# Side-chain replacements in a hemerythrin minibinder

The target is hemerythrin from Pseudomonadota: MNIDRFKREHVDLMVAVGALRELVQAGVREHADSIVQQLVSMSGAIRLHLAAEDRVLYPALVASSDPLIAQTGRVFQEEMGGLAATYMAFVSRWNIASAIADDPQGFRDEANVVFKALHHRVQRENQELYPLADRV

The starting minibinder is: SDAEMARLFAQLRRAEEMTSAERGNLANGFLRLAKRRAENDEEIRKFLRGFKELGESELADIIFDAILNDLTPEQRERFLRLYREVQ

Here is the predicted structure of the unmutated complex.
């Protein structure tokens, strides 16, 4: 299947993460409103990306007659449920500017963990999942 | 509101020209609208007719699936039941 759209969505997502890092470096308290706007915008984009993978990608992999491809699809889909929940909980905790301003270090610490996990998942998809999807 | 719903569906028709961020904001709008309507069958039916009137659209299907994923299991079943009725 054609996976170029999914890879492009990964590029856009990582650009958005970079923009968020720039806001944090410029000053968490000073830019709290912009940080919230960025987090909320990213959450919509992430929900769409995940829904597209659930609708198109994982069904095709799981339906493969190749047991390795089908197993990989099931494992990646299951792991994504946990990551998605983690990201949405993070946004729910920090989508209010006063919450960020009241605890800027707590925000930085949790954001670093969440976006490191997201980046790692994006890389695994590009390197492991998408080459298999390309073959089905 | 009905006007907000009409605006969101109009934006969805043009979504092929949108950036990922703009599509994300559009999806957030649909998610908020769906949640506000989730306990009123007639409001849900109006919402679902909007998707039906839109016709074939991959992005609309993806947004619908994102909505279902965000609803409680009870709300999801209600939406799916009403969707079959609107067909």
């Amino acid at each position: 299947m054609n996976i170029d759209r999914f890879k492009r969505e990964h590029v856009d997502l990582m650009v958005a993460v970079g923009a968020l890092r720039e806001l944090v470096q410029a000053g968490v308290r000073e830019h709290a409103d912009s940080i919230v706007q960025q987090l909320v915008s990213m959450s919509g984009a992430i929900r769409l990306h995940l829904a597209a993978e659930d609708r198109v990608l994982y069904p095709a992999l799981v339906a493969s007659s190749d047991p390795l491809i089908a197993q990989t699809g099931r494992v990646f889909q299951e792991e994504m449920g946990g990551l998605a929940a983690t990201y949405m909980a993070f946004v729910s905790r920090w989508n209010i500017a006063s919450a960020i301003a009241d605890d800027p270090q707590g925000f930085r610490d949790e954001a670093n963990v969440v976006f490191k996990a997201l980046h790692h998942r994006v890389q695994r998809e590009n390197q492991e999942l998408y080459p298999l999807a390309d073959r089905v | 509101s009905d006007a907000e719903m009409a605006r969101l569906f109009a934006q969805l028709r043009r979504a092929e020209e949108m950036t990922s961020a703009e599509r994300g904001n559009l999806a957030n709008g649909f998610l908020r609208l769906a949640k506000r309507r989730a306990e009123n069958d007639e409001e849900i039916r109006k919402f679902l007719r909007g998707f039906k009137e839109l016709g074939e659209s991959e992005l609309a299907d993806i947004i619908f699936d994102a909505i279902l994923n965000d609803l409680t299991p009870e709300q999801r079943e209600r939406f799916l039941r009403l969707y079959r009725e609107v067909q």

Every structure and effect described here comes from a computer prediction, not from a measurement.

1. What does Ser20→Glu + Ile62→Ser do to the starting binder, our first template? Predicted affinity is about the same. Binder position 20 trades a hydrogen bond to the target's Asp12 for a like-charge pairing. Position 62 gives up packing against target Leu48, Ala51 and Ala52 but hydrogen-bonds to Arg5 and Arg55, while binder Asp61 loses hold of that Arg55. Gains and losses may cancel, and the template stays.

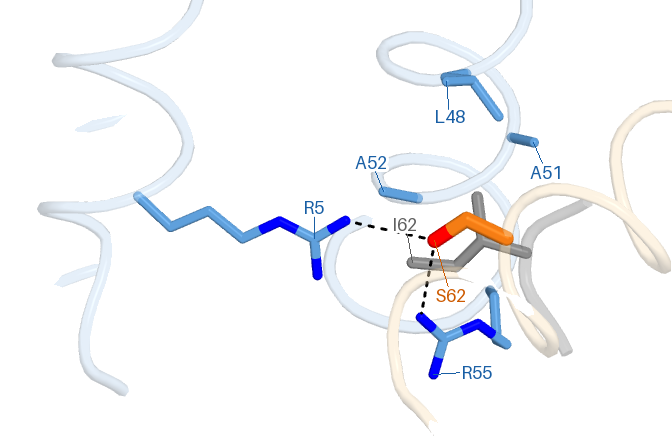
Ile62→Ser, with the old side chain in gray, the new one in orange, and target Arg5, Leu48, Ala51, Ala52 and Arg55 in blue. Here and below, any dashes link polar atoms that lie close in one sampled model; the text goes by what most predictions agree on, which may be fewer bonds.

2. How does Ala27→Ile in the binder's second helix fare? This mutant is a poorer predicted binder. Isoleucine keeps alanine's contact with target Leu48 and also reaches Gly44, but binder Ile62 comes away from Leu48. The branched side chain may crowd a spot where alanine fits.

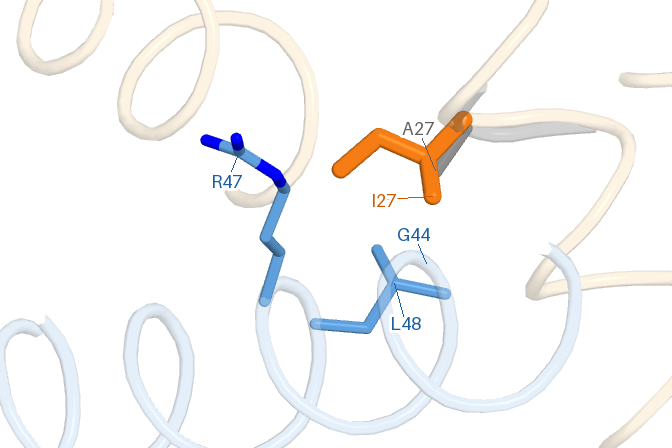
Ala27→Ile with target Gly44, Arg47 and Leu48.

3. What about Glu58→Val in the fourth helix? Predicted affinity is much lower. Glutamate forms a salt bridge with the target's Arg5, whereas valine finds no lasting partner. A charge pair seems to be lost with nothing in return.

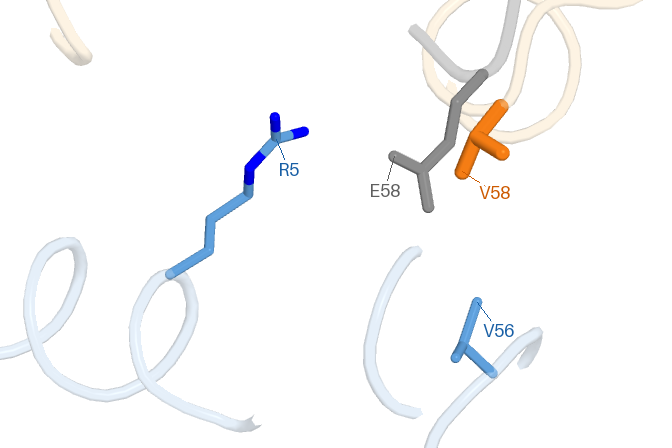
Glu58→Val with target Arg5 and Val56.

4. Does Ala66→Gln make a difference? By the model, binding is about as likely as before. Alanine only grazes target Arg47 and Ala51, while glutamine lies against Arg47 and hydrogen-bonds to its backbone. Nearby, target Leu48 loses binder Ile62 and gains Leu59. The rearrangement brings no clear benefit, so alanine stays.

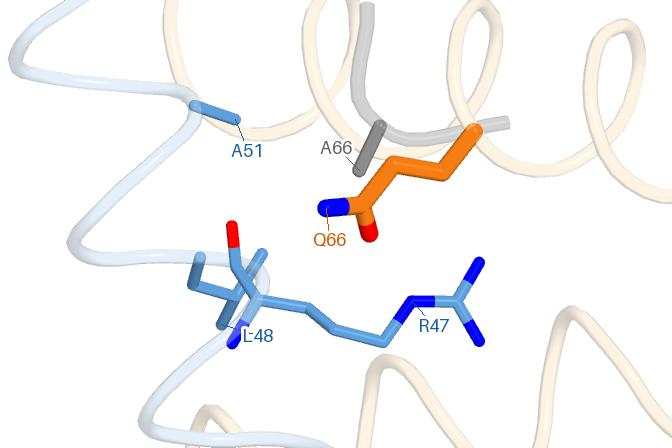
Ala66→Gln beside target Arg47, Leu48 and Ala51.

5. What comes of Ser20→Thr? Predicted affinity is higher, and this mutant becomes the template. Both side chains rest against the target's Asp12 and hydrogen-bond to it, so the contacts do not explain the gain. Threonine's extra methyl group may help hold the hydroxyl in place.

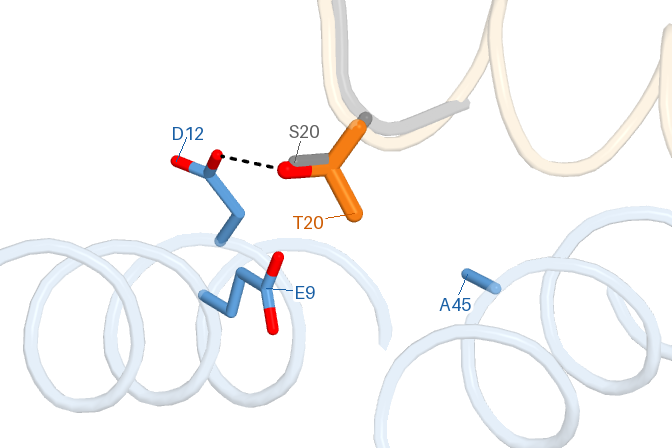
Ser20→Thr with target Glu9, Asp12 and Ala45.

6. How does the new template respond to Glu58→Leu? The replacement is predicted to destabilize the complex greatly. Leucine reaches the target's Val56, but the salt bridge to Arg5 is gone, and the binder's Arg23 now sits near that same positive residue. The modest hydrophobic contact probably cannot cover the electrostatic cost.

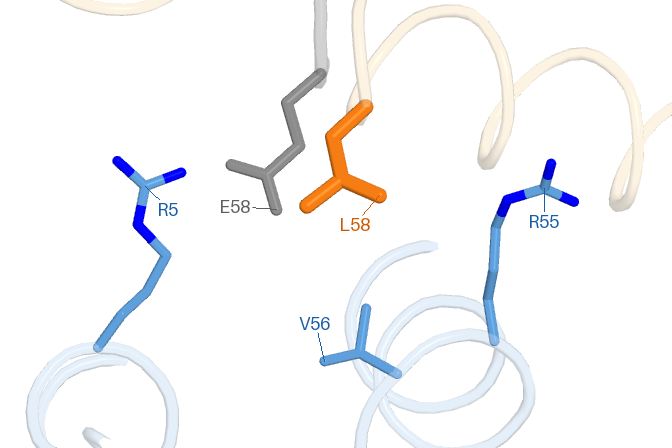
Glu58→Leu with target Arg5, Arg55 and Val56.

7. What happens with Gly24→Ala + Asp61→Gln? The mutant is less likely to bind, by the model. Alanine presses on target Gly44 and Ala45, which glycine only brushes. Binder Asn25 loses its hydrogen bond to target Ser41, as binder Asn28 gains one to the Gly44 backbone. Glutamine turns the salt bridge with target Arg55 into a hydrogen bond. Either replacement could be responsible, and neither is kept.

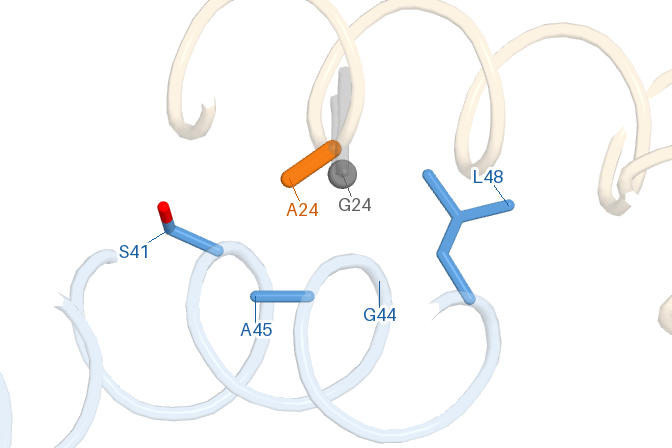
Gly24→Ala facing target Ser41, Gly44, Ala45 and Leu48.

8. And Glu39→Asn + Glu58→Phe? The pair makes a better predicted binder and becomes the template. Binder position 39, in a loop, has no steady target contact either way. Phenylalanine gives up the salt bridge, leaving binder Arg23 near target Arg5, but spreads across Arg5, Ala52 and Val56. Its broad ring plausibly repays the lost charge pair, though neither replacement is tested alone.

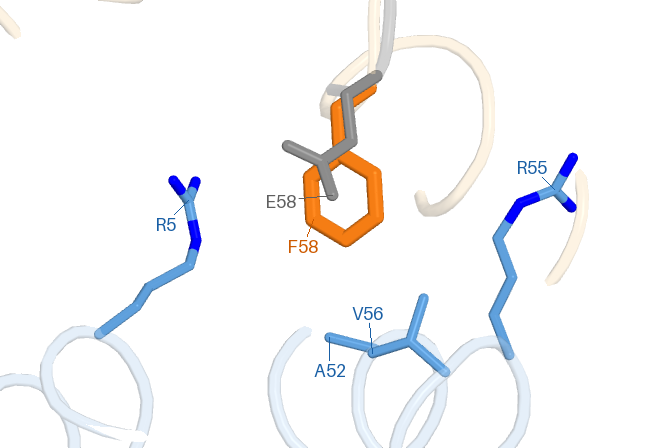
Glu58→Phe among target Arg5, Ala52, Arg55 and Val56.

9. What is the effect of Gly24→His? Binding is far less likely, by the model, which cannot place the mutant on the target with confidence. Glycine lies just off target Ser41, Gly44, Ala45 and Leu48, and such a close approach between helices probably leaves no room for a ring.

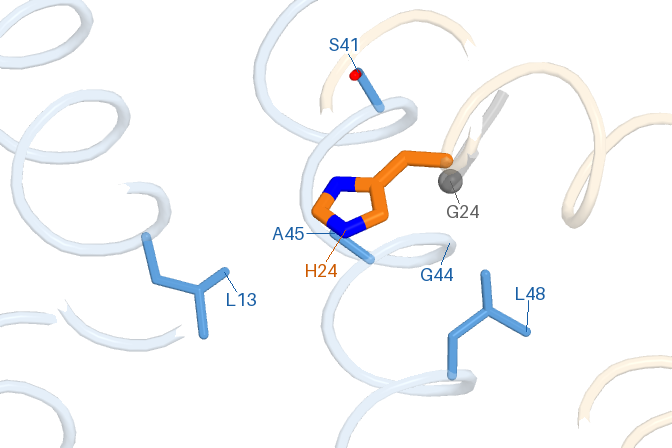
Gly24→His laid onto the earlier design's pose, with target Leu13, Ser41, Gly44, Ala45 and Leu48.

10. How does Arg23→Phe turn out? It gives a much poorer predicted binder. The replacement removes a positive charge near the target's Arg5, yet no reliable binding arrangement emerges, so there are no new contacts to explain the result. A rigid ring may fit badly where flexible arginine can bend away.

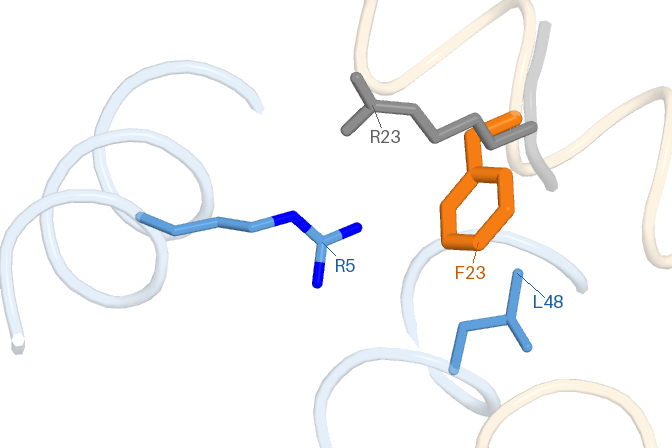
Arg23→Phe with target Arg5 and Leu48.

11. What does Arg23→Ser + Leu59→Lys do? Predicted affinity hardly moves, and the template stays. Serine removes the like-charge pairing with target Arg5 and just skims Leu48. Lysine loses leucine's faint contact with that Leu48, and binder Phe58 slips off target Ala52. Relief from repulsion may be offset by lost packing.

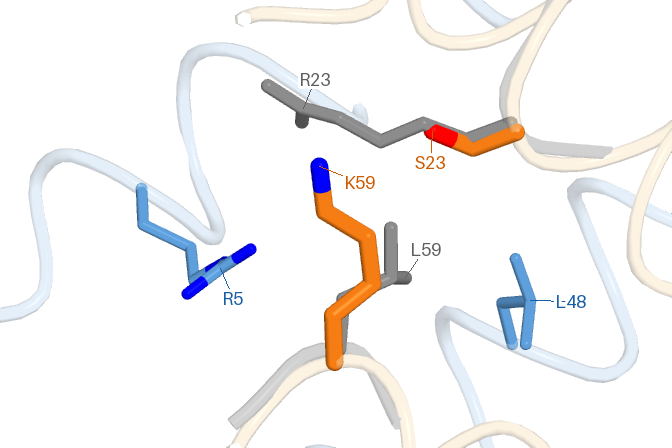
Arg23→Ser + Leu59→Lys with target Arg5 and Leu48.

12. Does the longer side chain of Asp61→Glu matter? The mutant is an equally good predicted binder, more or less, and is not adopted. Both acids lie against the target's Arg55 and form a salt bridge with it, suggesting that this flexible partner accepts either length.

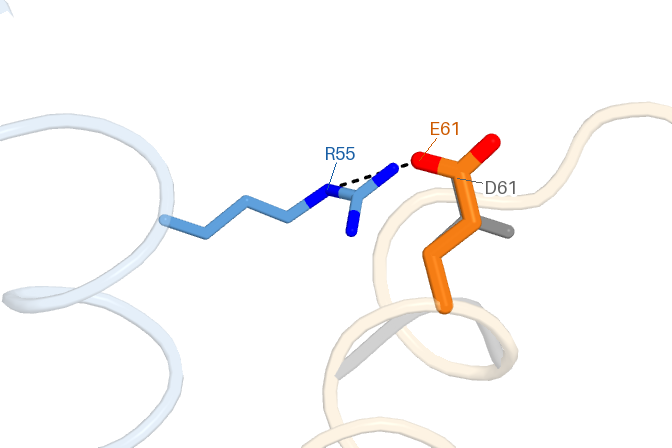
Asp61→Glu beside target Arg55.

13. What follows from Ile63→Phe? It is predicted to stabilize the complex and joins the template. Like isoleucine, the ring sits against target Leu48. Elsewhere, binder Glu16 gains a salt bridge to target Arg5 and binder Ile62 reaches target Arg55, while binder Phe58 leaves target Ala52. The larger hydrophobic group may seat the helices more favorably.

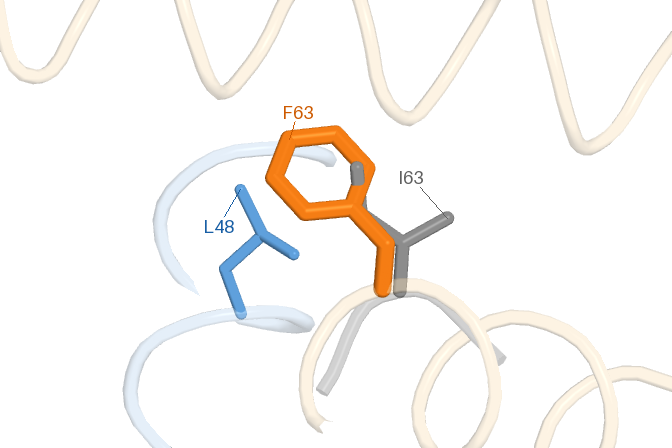
Ile63→Phe beside target Leu48.

14. Where does Thr20→Lys + Ala27→Met lead? Predicted affinity is far lower. Lysine still touches the target's Asp12 but loses the hydrogen bond and, despite its opposite charge, forms no salt bridge. Methionine adds target Gly44 to the Leu48 contact, and binder Asn25 loses its hydrogen bond to target Ser41. Both crowding and the missing hydroxyl may contribute.

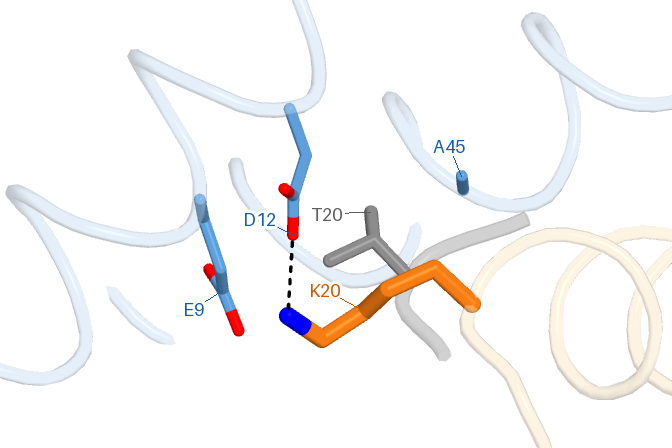
Thr20→Lys with target Glu9, Asp12 and Ala45.

15. How does Arg23→Gln + Phe58→Leu compare? It is about as likely to bind, by the model, and the template stays. Glutamine removes the like charge near target Arg5, while leucine keeps the contact with target Val56 and adds Arg55. Leucine may be tolerated here, unlike in mutant 6, because binder Arg23 is gone and binder Glu16 now pairs with Arg5.

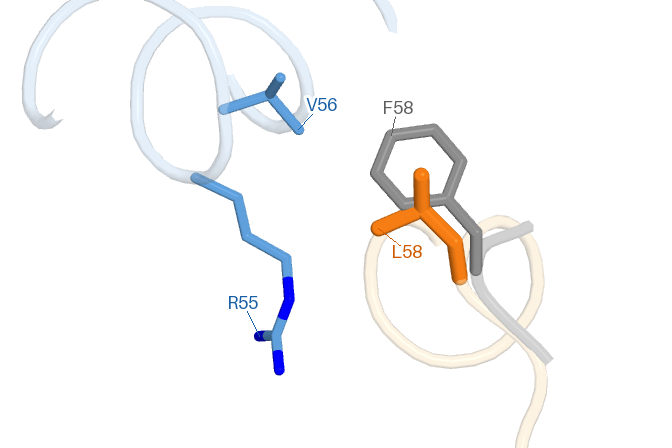
Phe58→Leu with target Arg55 and Val56.

16. What about Glu16→Asp + Ala21→Arg? Predicted affinity is essentially level, and neither replacement is kept. In the binder's first helix, the shorter aspartate loses the salt bridge to target Arg5. Arginine, like alanine before it, makes only glancing contact with target Ser41.

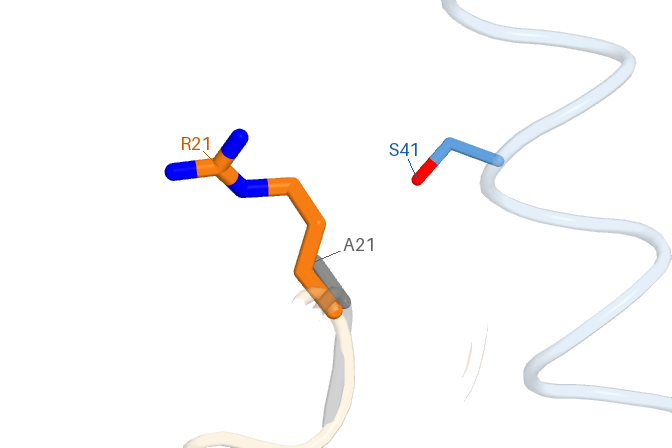
Ala21→Arg near target Ser41.

17. What does Glu16→Asp do alone? The predicted stability of the complex is about unchanged, and glutamate stays. The salt bridge to target Arg5 again disappears, now with no second replacement to compensate, so it appears to add little in this template.

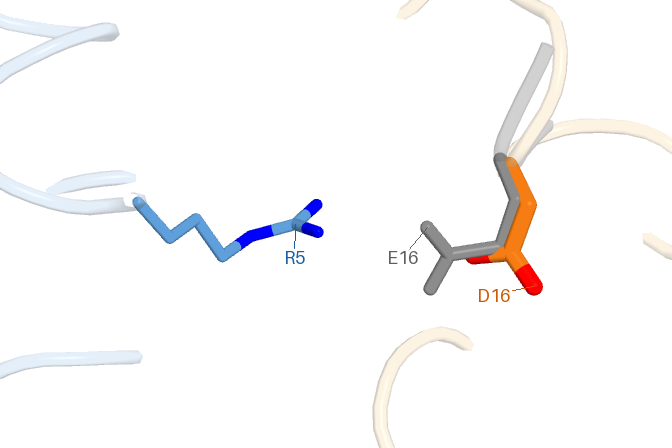
Glu16→Asp with target Arg5.

The best design overall is mutant 13, a far better predicted binder than the start, with a confidently modelled interface. It carries Ser20→Thr + Glu39→Asn + Glu58→Phe + Ile63→Phe: SDAEMARLFAQLRRAEEMTTAERGNLANGFLRLAKRRANNDEEIRKFLRGFKELGESFLADIFFDAILNDLTPEQRERFLRLYREVQ

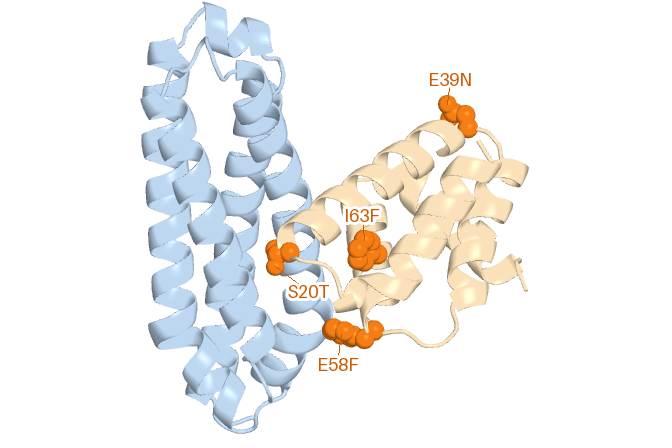
The final complex, with the target in pale blue, the binder in pale orange and the side chains that differ from the start as orange spheres.

The predictions favor a binder whose second and fourth helices cover the target's Leu48 with hydrophobic side chains: Ala27, Ile62 and, in preference to isoleucine, Phe63. Polar contacts surround this patch. Binder Asp61 and Asp65 pair with target Arg55, binder Asp70 pairs with target Arg47, and binder Asn25 and Asn28 hydrogen-bond to target Ser41 and the Val40 backbone. Either acid serves at position 61, and threonine is the favored partner for target Asp12 at position 20.

At binder position 58, the predictions favor phenylalanine against target Val56, though it arrives together with Asn39. Swapping glutamate there for valine or leucine alone is very costly, and leucine holds level only in a later template with Arg23 also replaced. Positions 24 and 27, which face the target's helix around Gly44, are best kept as glycine and alanine, since every mutant that enlarges either has lower predicted affinity. Position 23 accepts arginine or, in paired replacements, a neutral polar side chain, but phenylalanine is one to avoid.